Biochemist: The target is dynein light chain: MSERKAVIKNSDMNTDMQEDAVHTAAAATEKYQVEKDIAAFVKKDFDRKYGSTWHCIVGKHFGSYVTHETQNFIYFYLDGRAFLLFKSG

The starting design is a 94-residue minibinder: DEDEDELGYEDLVVLKLPKGYVLAIAADGAIALLKPEDDDDEDVQHITVPASRSARANLRRLRAAAREAGLEEEEEALDEVSEEEVEAAVKAAQ

Here is the predicted structure of the unmutated complex.
């Protein structure tokens, strides 16, 4: 069993969607090393599961001022990486 | 001067703004203003604004939100970008 440290800092998603975001991010980091590829994986998975269009930004630590669809925003950390994931339309 | 671009993304056009701000613009007109921070001890800000279908409206909404929150640096950074530049970025993202 692999334990990952996930900390949700800000979100308006329901609980199931928050868990899915963390799960998808974990899967992305197991497959890819480069943040661009990790972000692409997460975005594409959410586009497939929840409809387009999602955007994902991966970094170490950053503030964000975002326009997004209500109930479709999350900013969280997984193993020292920050993920911003939101739906724009 | 590229270490502030340690952000990973696809499908976004990015404009670099003063004081390390980055404006990310999507093909559908969504906008995110981002500020990478070096100090892990400092909490970062998150401000969210309901999306409009128009990139111009999204820019105006972000400026208004920054002004209402007293975020002078963010407002100044957003003032450096024109609505025409944002529309061009939307087209480039398409």
């Amino acid at each position: 069993m692999s334990e990952r440290k996930a900390v949700i800092k800000n979100s308006d998603m329901n609980t199931d969607m928050q868990e899915d975001a963390v799960h998808t991010a974990a899967a992305a980091t197991e497959k890819y090393q480069v943040e661009k590829d990790i972000a692409a994986f997460v975005k594409k998975d959410f586009d497939r599961k929840y409809g387009s269009t999602w955007h994902c930004i991966v970094g170490k630590h950053f503030g964000s001022y975002v326009t997004h669809e209500t109930q479709n925003f999350i900013y969280f950390y997984l193993d020292g990486r920050a993920f911003l994931l939101f739906k724009s339309g | 001067d590229e270490d502030e671009d340690e952000l990973g993304y696809e499908d976004l056009v990015v404009l670099k703004l003063p004081k390390g701000y980055v404006l990310a613009i999507a093909a559908d007109g969504a906008i995110a203003l981002l500020k990478p921070e070096d100090d892990d001890d400092e909490d970062v800000q998150h401000i969210t604004v309901p999306a409009s279908r128009s990139a111009r409206a999204n820019l105006r909404r972000l400026r208004a939100a920054a002004r209402e929150a007293g975020l002078e640096e963010e407002e100044e950074a957003l003032d450096e970008v024109s609505e025409e530049e944002v529309e061009a970025a939307v087209k480039a993202a398409q």

Where does it sit?

Structural biologist: Binder strands 31–35 and 46–49 form backbone hydrogen bonds along target G63–H68, while an early binder loop reaches target I57, V58 and a nearby helix. All structures and outcomes here are computed, not measured. Each variant changes the incumbent, the best binder design so far.

Biochemist: If A26L+I31D+K35M+H46V were built, would it beat the start?

Structural biologist: Probably not; it is predicted to fall far short, with no reliable placement on the target. Valine cannot reproduce binder H46's side-chain hydrogen bond to target S64, and aspartate may weaken the strand pairing with target T67.

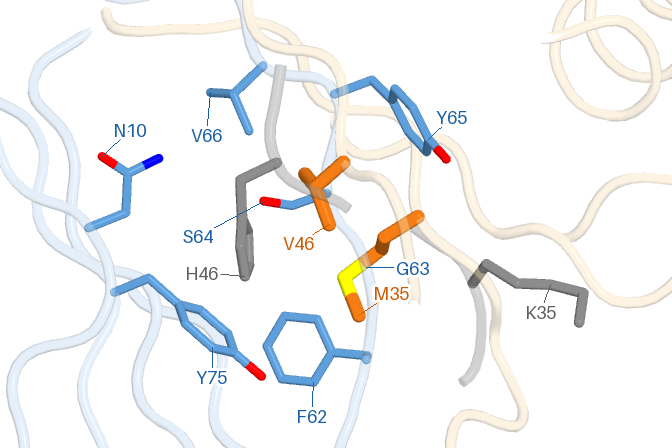
H46V and K35M overlaid on the earlier pose near target G63, S64 and Y75, with old side chains gray, new ones orange and target residues blue. Dashes in these pictures mark polar contacts in a single prediction; a bond that most other predictions lack is treated as absent in the text.

Biochemist: True or false: L7P+A30R+Q45A+I47T would outperform the incumbent.

Structural biologist: False; predicted binding is far worse, and no convincing complex forms. In the incumbent, L7 rests against target I57 and F62, and binder Q45 and I47 against target Y65. Disturbing both patches could explain it.

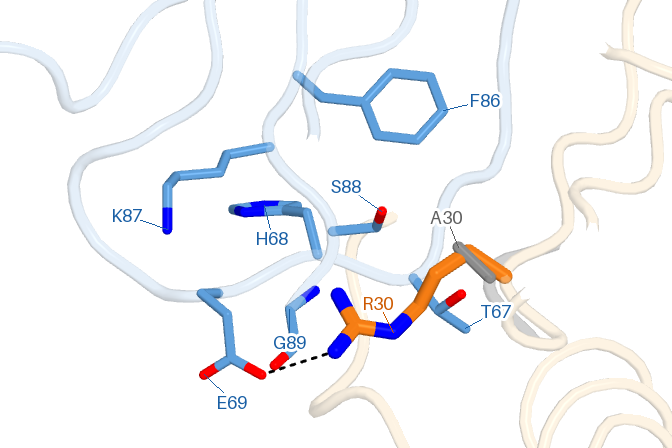
A30R near target T67, F86 and S88.

Biochemist: Characterise the effect of E10L+D40N+E42L+V44P.

Structural biologist: Favourable: predicted binding improves, and all four carry forward. Binder position 10 trades a salt bridge with target K44 for packing against target K43, whose long hydrocarbon stem can suit leucine. Binder P44 keeps target H61 and F62, gives up target G63 and Y75, and may stiffen its loop. Binder positions 40 and 42 meet target H61 as before. No change earns individual credit.

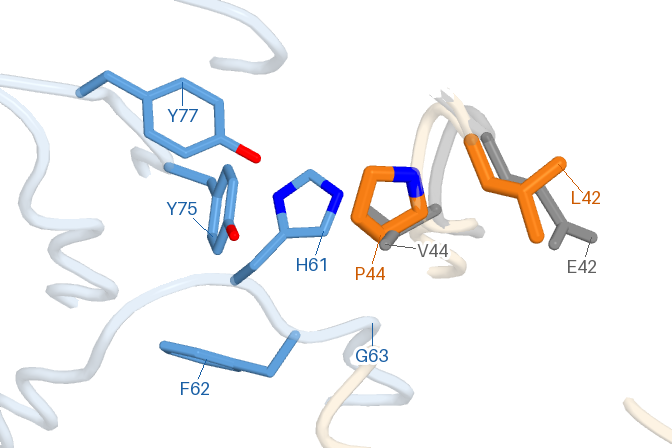
V44P and E42L near target H61, F62 and G63.

Biochemist: Would L7A+A30S+L33P+P44I beat this new incumbent?

Structural biologist: Probably not; it models far worse, without a dependable binding position. Binder L33 pairs its backbone with target Y65. Proline has no amide hydrogen to donate, making it a plausible culprit.

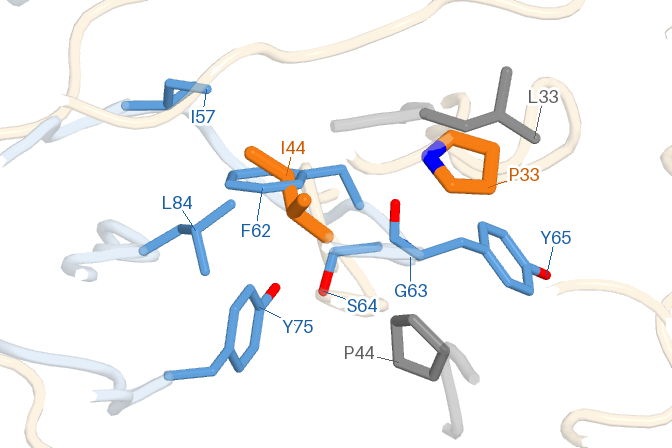
P44I and L33P overlaid on the earlier pose near target F62 and Y65.

Biochemist: True or false: A26L+P44G would do better.

Structural biologist: False; it is expected to do far worse. Binder L26 reaches beyond target H55 to I57 and F86, but binder L7 loses target I57 and F62, and binder G44 holds no lasting contact. Crowding or a looser loop could be responsible.

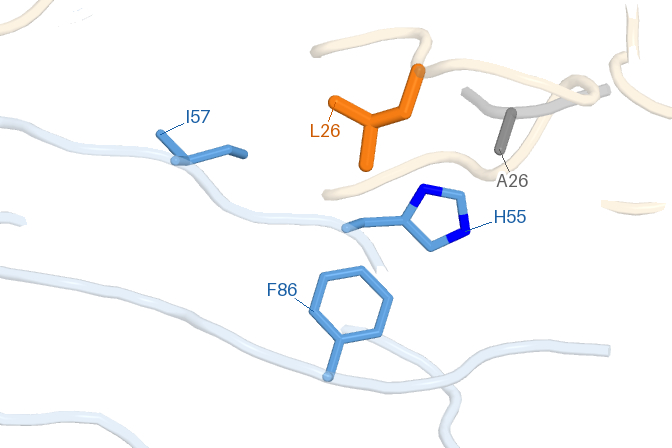
A26L near target H55, I57 and F86.

Biochemist: How would E4Q+I31F+A32T+E37Q affect binding?

Structural biologist: Very unfavourably, by prediction, leaving the binder's position uncertain. Binder A32 fits against target F86, where threonine may be too large. Binder I31 and E37 hydrogen-bond through their backbones, so those bonds explain little.

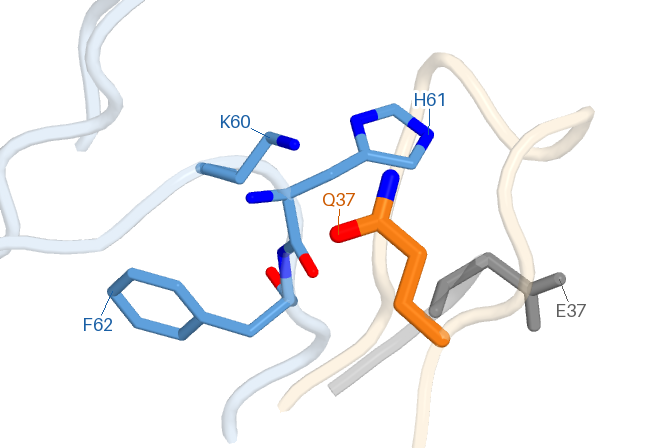
E37Q overlaid on the earlier pose near target K60, H61 and F62.

Biochemist: Assuming I31T+L33V+H46M+N58L were built, would it win?

Structural biologist: Probably not; it is predicted to trail badly, with no trustworthy complex. Shortening binder L33 may weaken packing against target Y65, and methionine is unlikely to preserve binder H46's hydrogen bond to target S64.

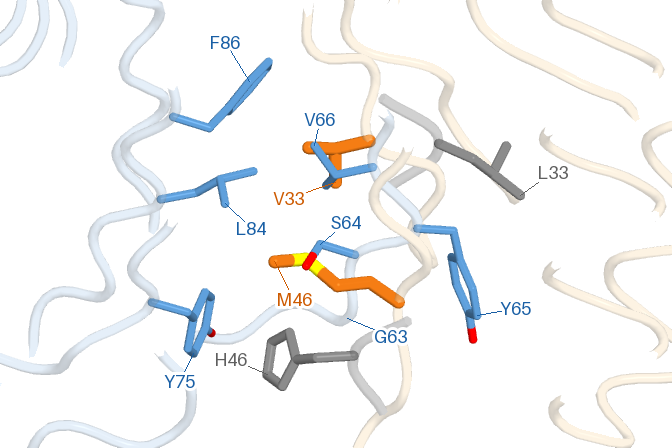
H46M and L33V overlaid on the earlier pose near target S64, Y65 and Y75.

Biochemist: True or false: E4W+Y9W+L34N+Q45V would outperform the incumbent.

Structural biologist: False; modelled binding is far poorer, without a clear docking position. Binder L34 nestles against target I57, F62 and S64, a largely oily patch that probably suits asparagine poorly. Valine also lacks the amide with which binder Q45 bonds to target Y65.

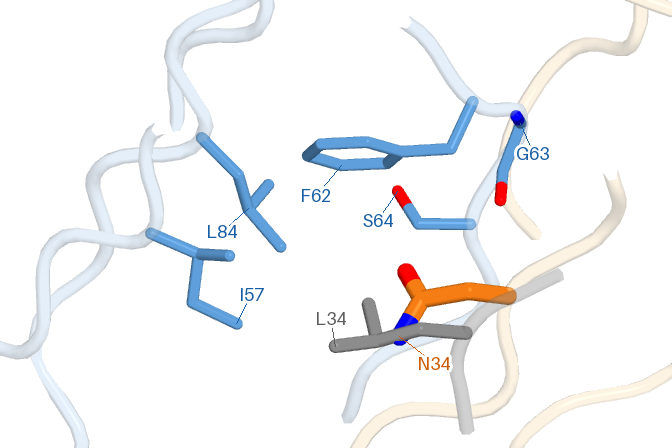
L34N near target I57, F62 and S64.

Biochemist: Characterise L33R+P36Q+E37Q+A51Q.

Structural biologist: Unfavourable: predicted binding suffers greatly, and placement becomes unreliable. Arginine brings charge where binder L33 lies against target Y65, while glutamine adds bulk beside target T67 and H68. Either might disturb the pairing.

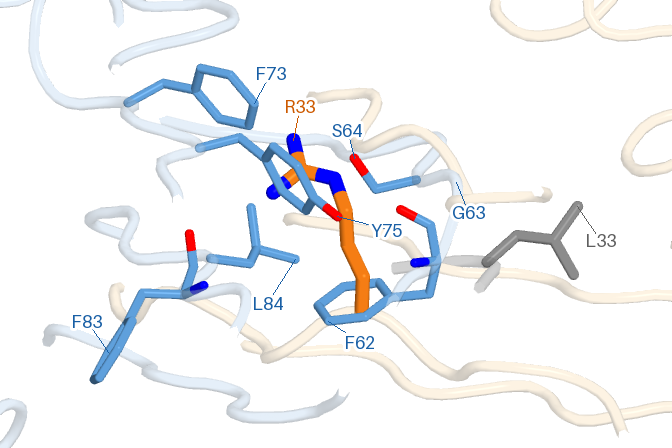
L33R overlaid on the earlier pose near target F62, G63 and S64.

Biochemist: Would D5N+A51V beat the incumbent?

Structural biologist: Most likely, yes; predicted binding improves, and both carry forward. Binder V51 keeps alanine's backbone bond to target H68 and extends its packing from target T67 and H68 to E69 and S88. Binder V49 also regains target T67. Position 5 has no stable contact either way, so valine is the likelier contributor, though it is not isolated.

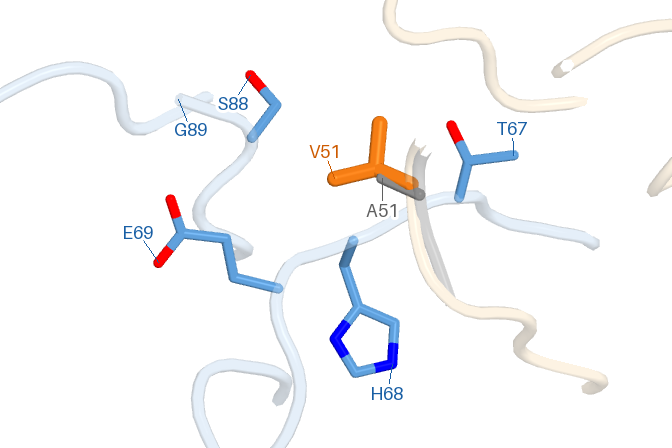
A51V near target T67, H68, E69 and S88.

Biochemist: True or false: I47E+L71F would improve on that.

Structural biologist: False; it is computed to be far worse. Both positions still touch target Y65, and position 47 keeps its backbone bonds, but binder Q45 and H46 lose packing against target Y65 and N10, respectively. Charge beside the aromatic ring may be costly; the contacts only partly explain the drop.

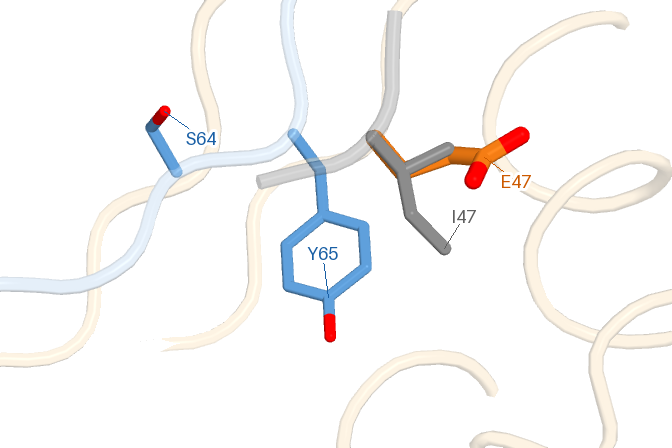
I47E near target S64 and Y65.

Biochemist: What effect would G8A+K35R have?

Structural biologist: Unfavourable: predicted binding weakens. Both keep their backbone bonds, and binder A8 adds contact with target E35 and K36, yet binder D39 and L42 lose hydrogen bonds to target H61. Added contact need not mean better fit.

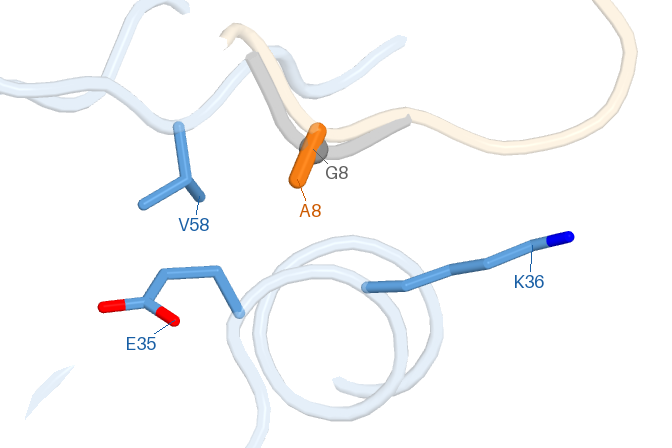
G8A near target E35, K36 and V58.

Biochemist: If E6M+L7M+G8S+L12F were built, would it win?

Structural biologist: Probably not; the prediction is far worse, with no settled arrangement. Binder G8 bonds to target V58's backbone, and binder L12 lies against target H55 and I57. Larger side chains may not fit there.

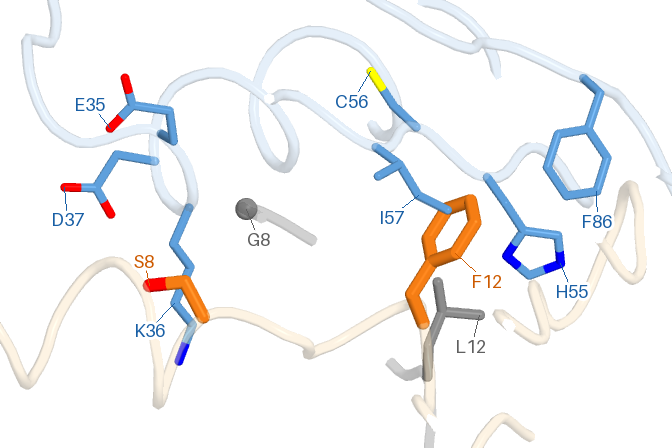
G8S and L12F overlaid on the earlier pose near target E35, K36, H55 and I57.

Biochemist: True or false: L34Q+Q45L+I47Y+L62H would do better.

Structural biologist: False; expected binding falls sharply, and no credible complex emerges. Polar residues replace binder L34, against target I57 and F62, and binder L62, against target Y65–T67. That plausibly spoils both packing patches.

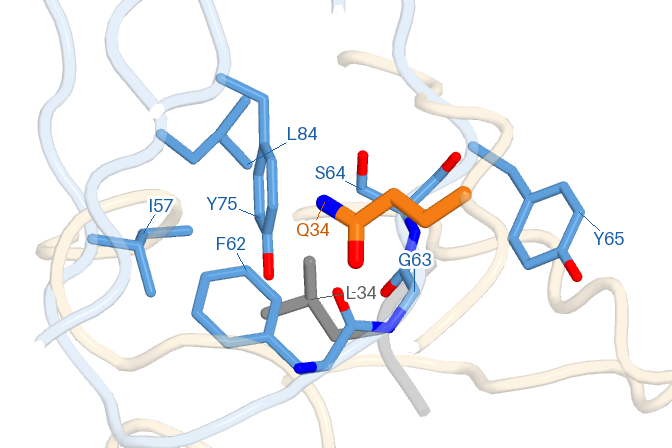
L34Q overlaid on the earlier pose near target I57, F62 and S64.

Biochemist: Characterise K35Q+P36Q+P44T+V49L.

Structural biologist: Unfavourable: modelled binding suffers heavily. Binder Q35 retains its backbone bond to target G63, but position 44 leaves target H61 and F62, and position 49 loses its backbone bonds to target V66 and H68. The pairing appears to fray at both ends.

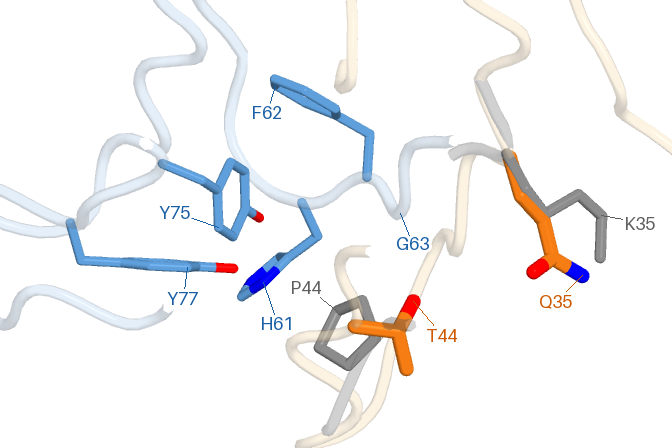
P44T and K35Q near target H61, F62 and G63.

Biochemist: Would G8D+L10D+P44D+H46P beat the incumbent?

Structural biologist: Probably not; it is predicted to fall far behind. Binder D8 approaches the similarly negative target E35, suggesting repulsion. Binder D10 loses target K43, binder D44 disengages, and binder P46 lacks the hydrogen bond to target S64.

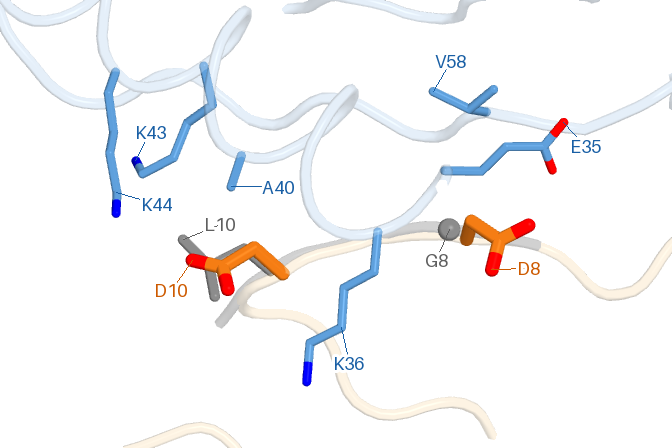
G8D and L10D near target E35, A40 and K43.

Biochemist: Which design is best overall?

Structural biologist: The one carrying D5N+E10L+D40N+E42L+V44P+A51V, predicted to bind far better than the start, with a confidently modelled interface: DEDENELGYLDLVVLKLPKGYVLAIAADGAIALLKPEDDNDLDPQHITVPVSRSARANLRRLRAAAREAGLEEEEEALDEVSEEEVEAAVKAAQ

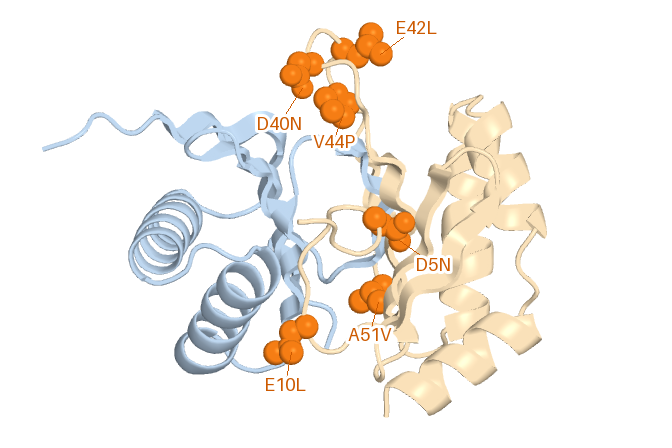
The final complex, with the target pale blue, the binder pale orange and side chains differing from the start as orange spheres.

Biochemist: What does this target want from a binder?

Structural biologist: The predictions favour backbone pairing along target G63–H68, supplied by binder positions 31, 33 and 35 and by 45, 47, 49 and 51. Hydrophobic side chains surround it: binder L7 and L34 against target I57 and F62, and binder L33, I47 and L62 against target Y65. Binder Q45 and H46 add hydrogen bonds to target Y65 and S64.

At the edges, they favour a binder with glycine at 8, leucine at 10, proline at 44 and valine at 51. They disfavour variants that put proline in the paired strands, polar groups in the packing patches, or negative charge beside target E35. Because the changes come in groups, each single-position preference remains an inference.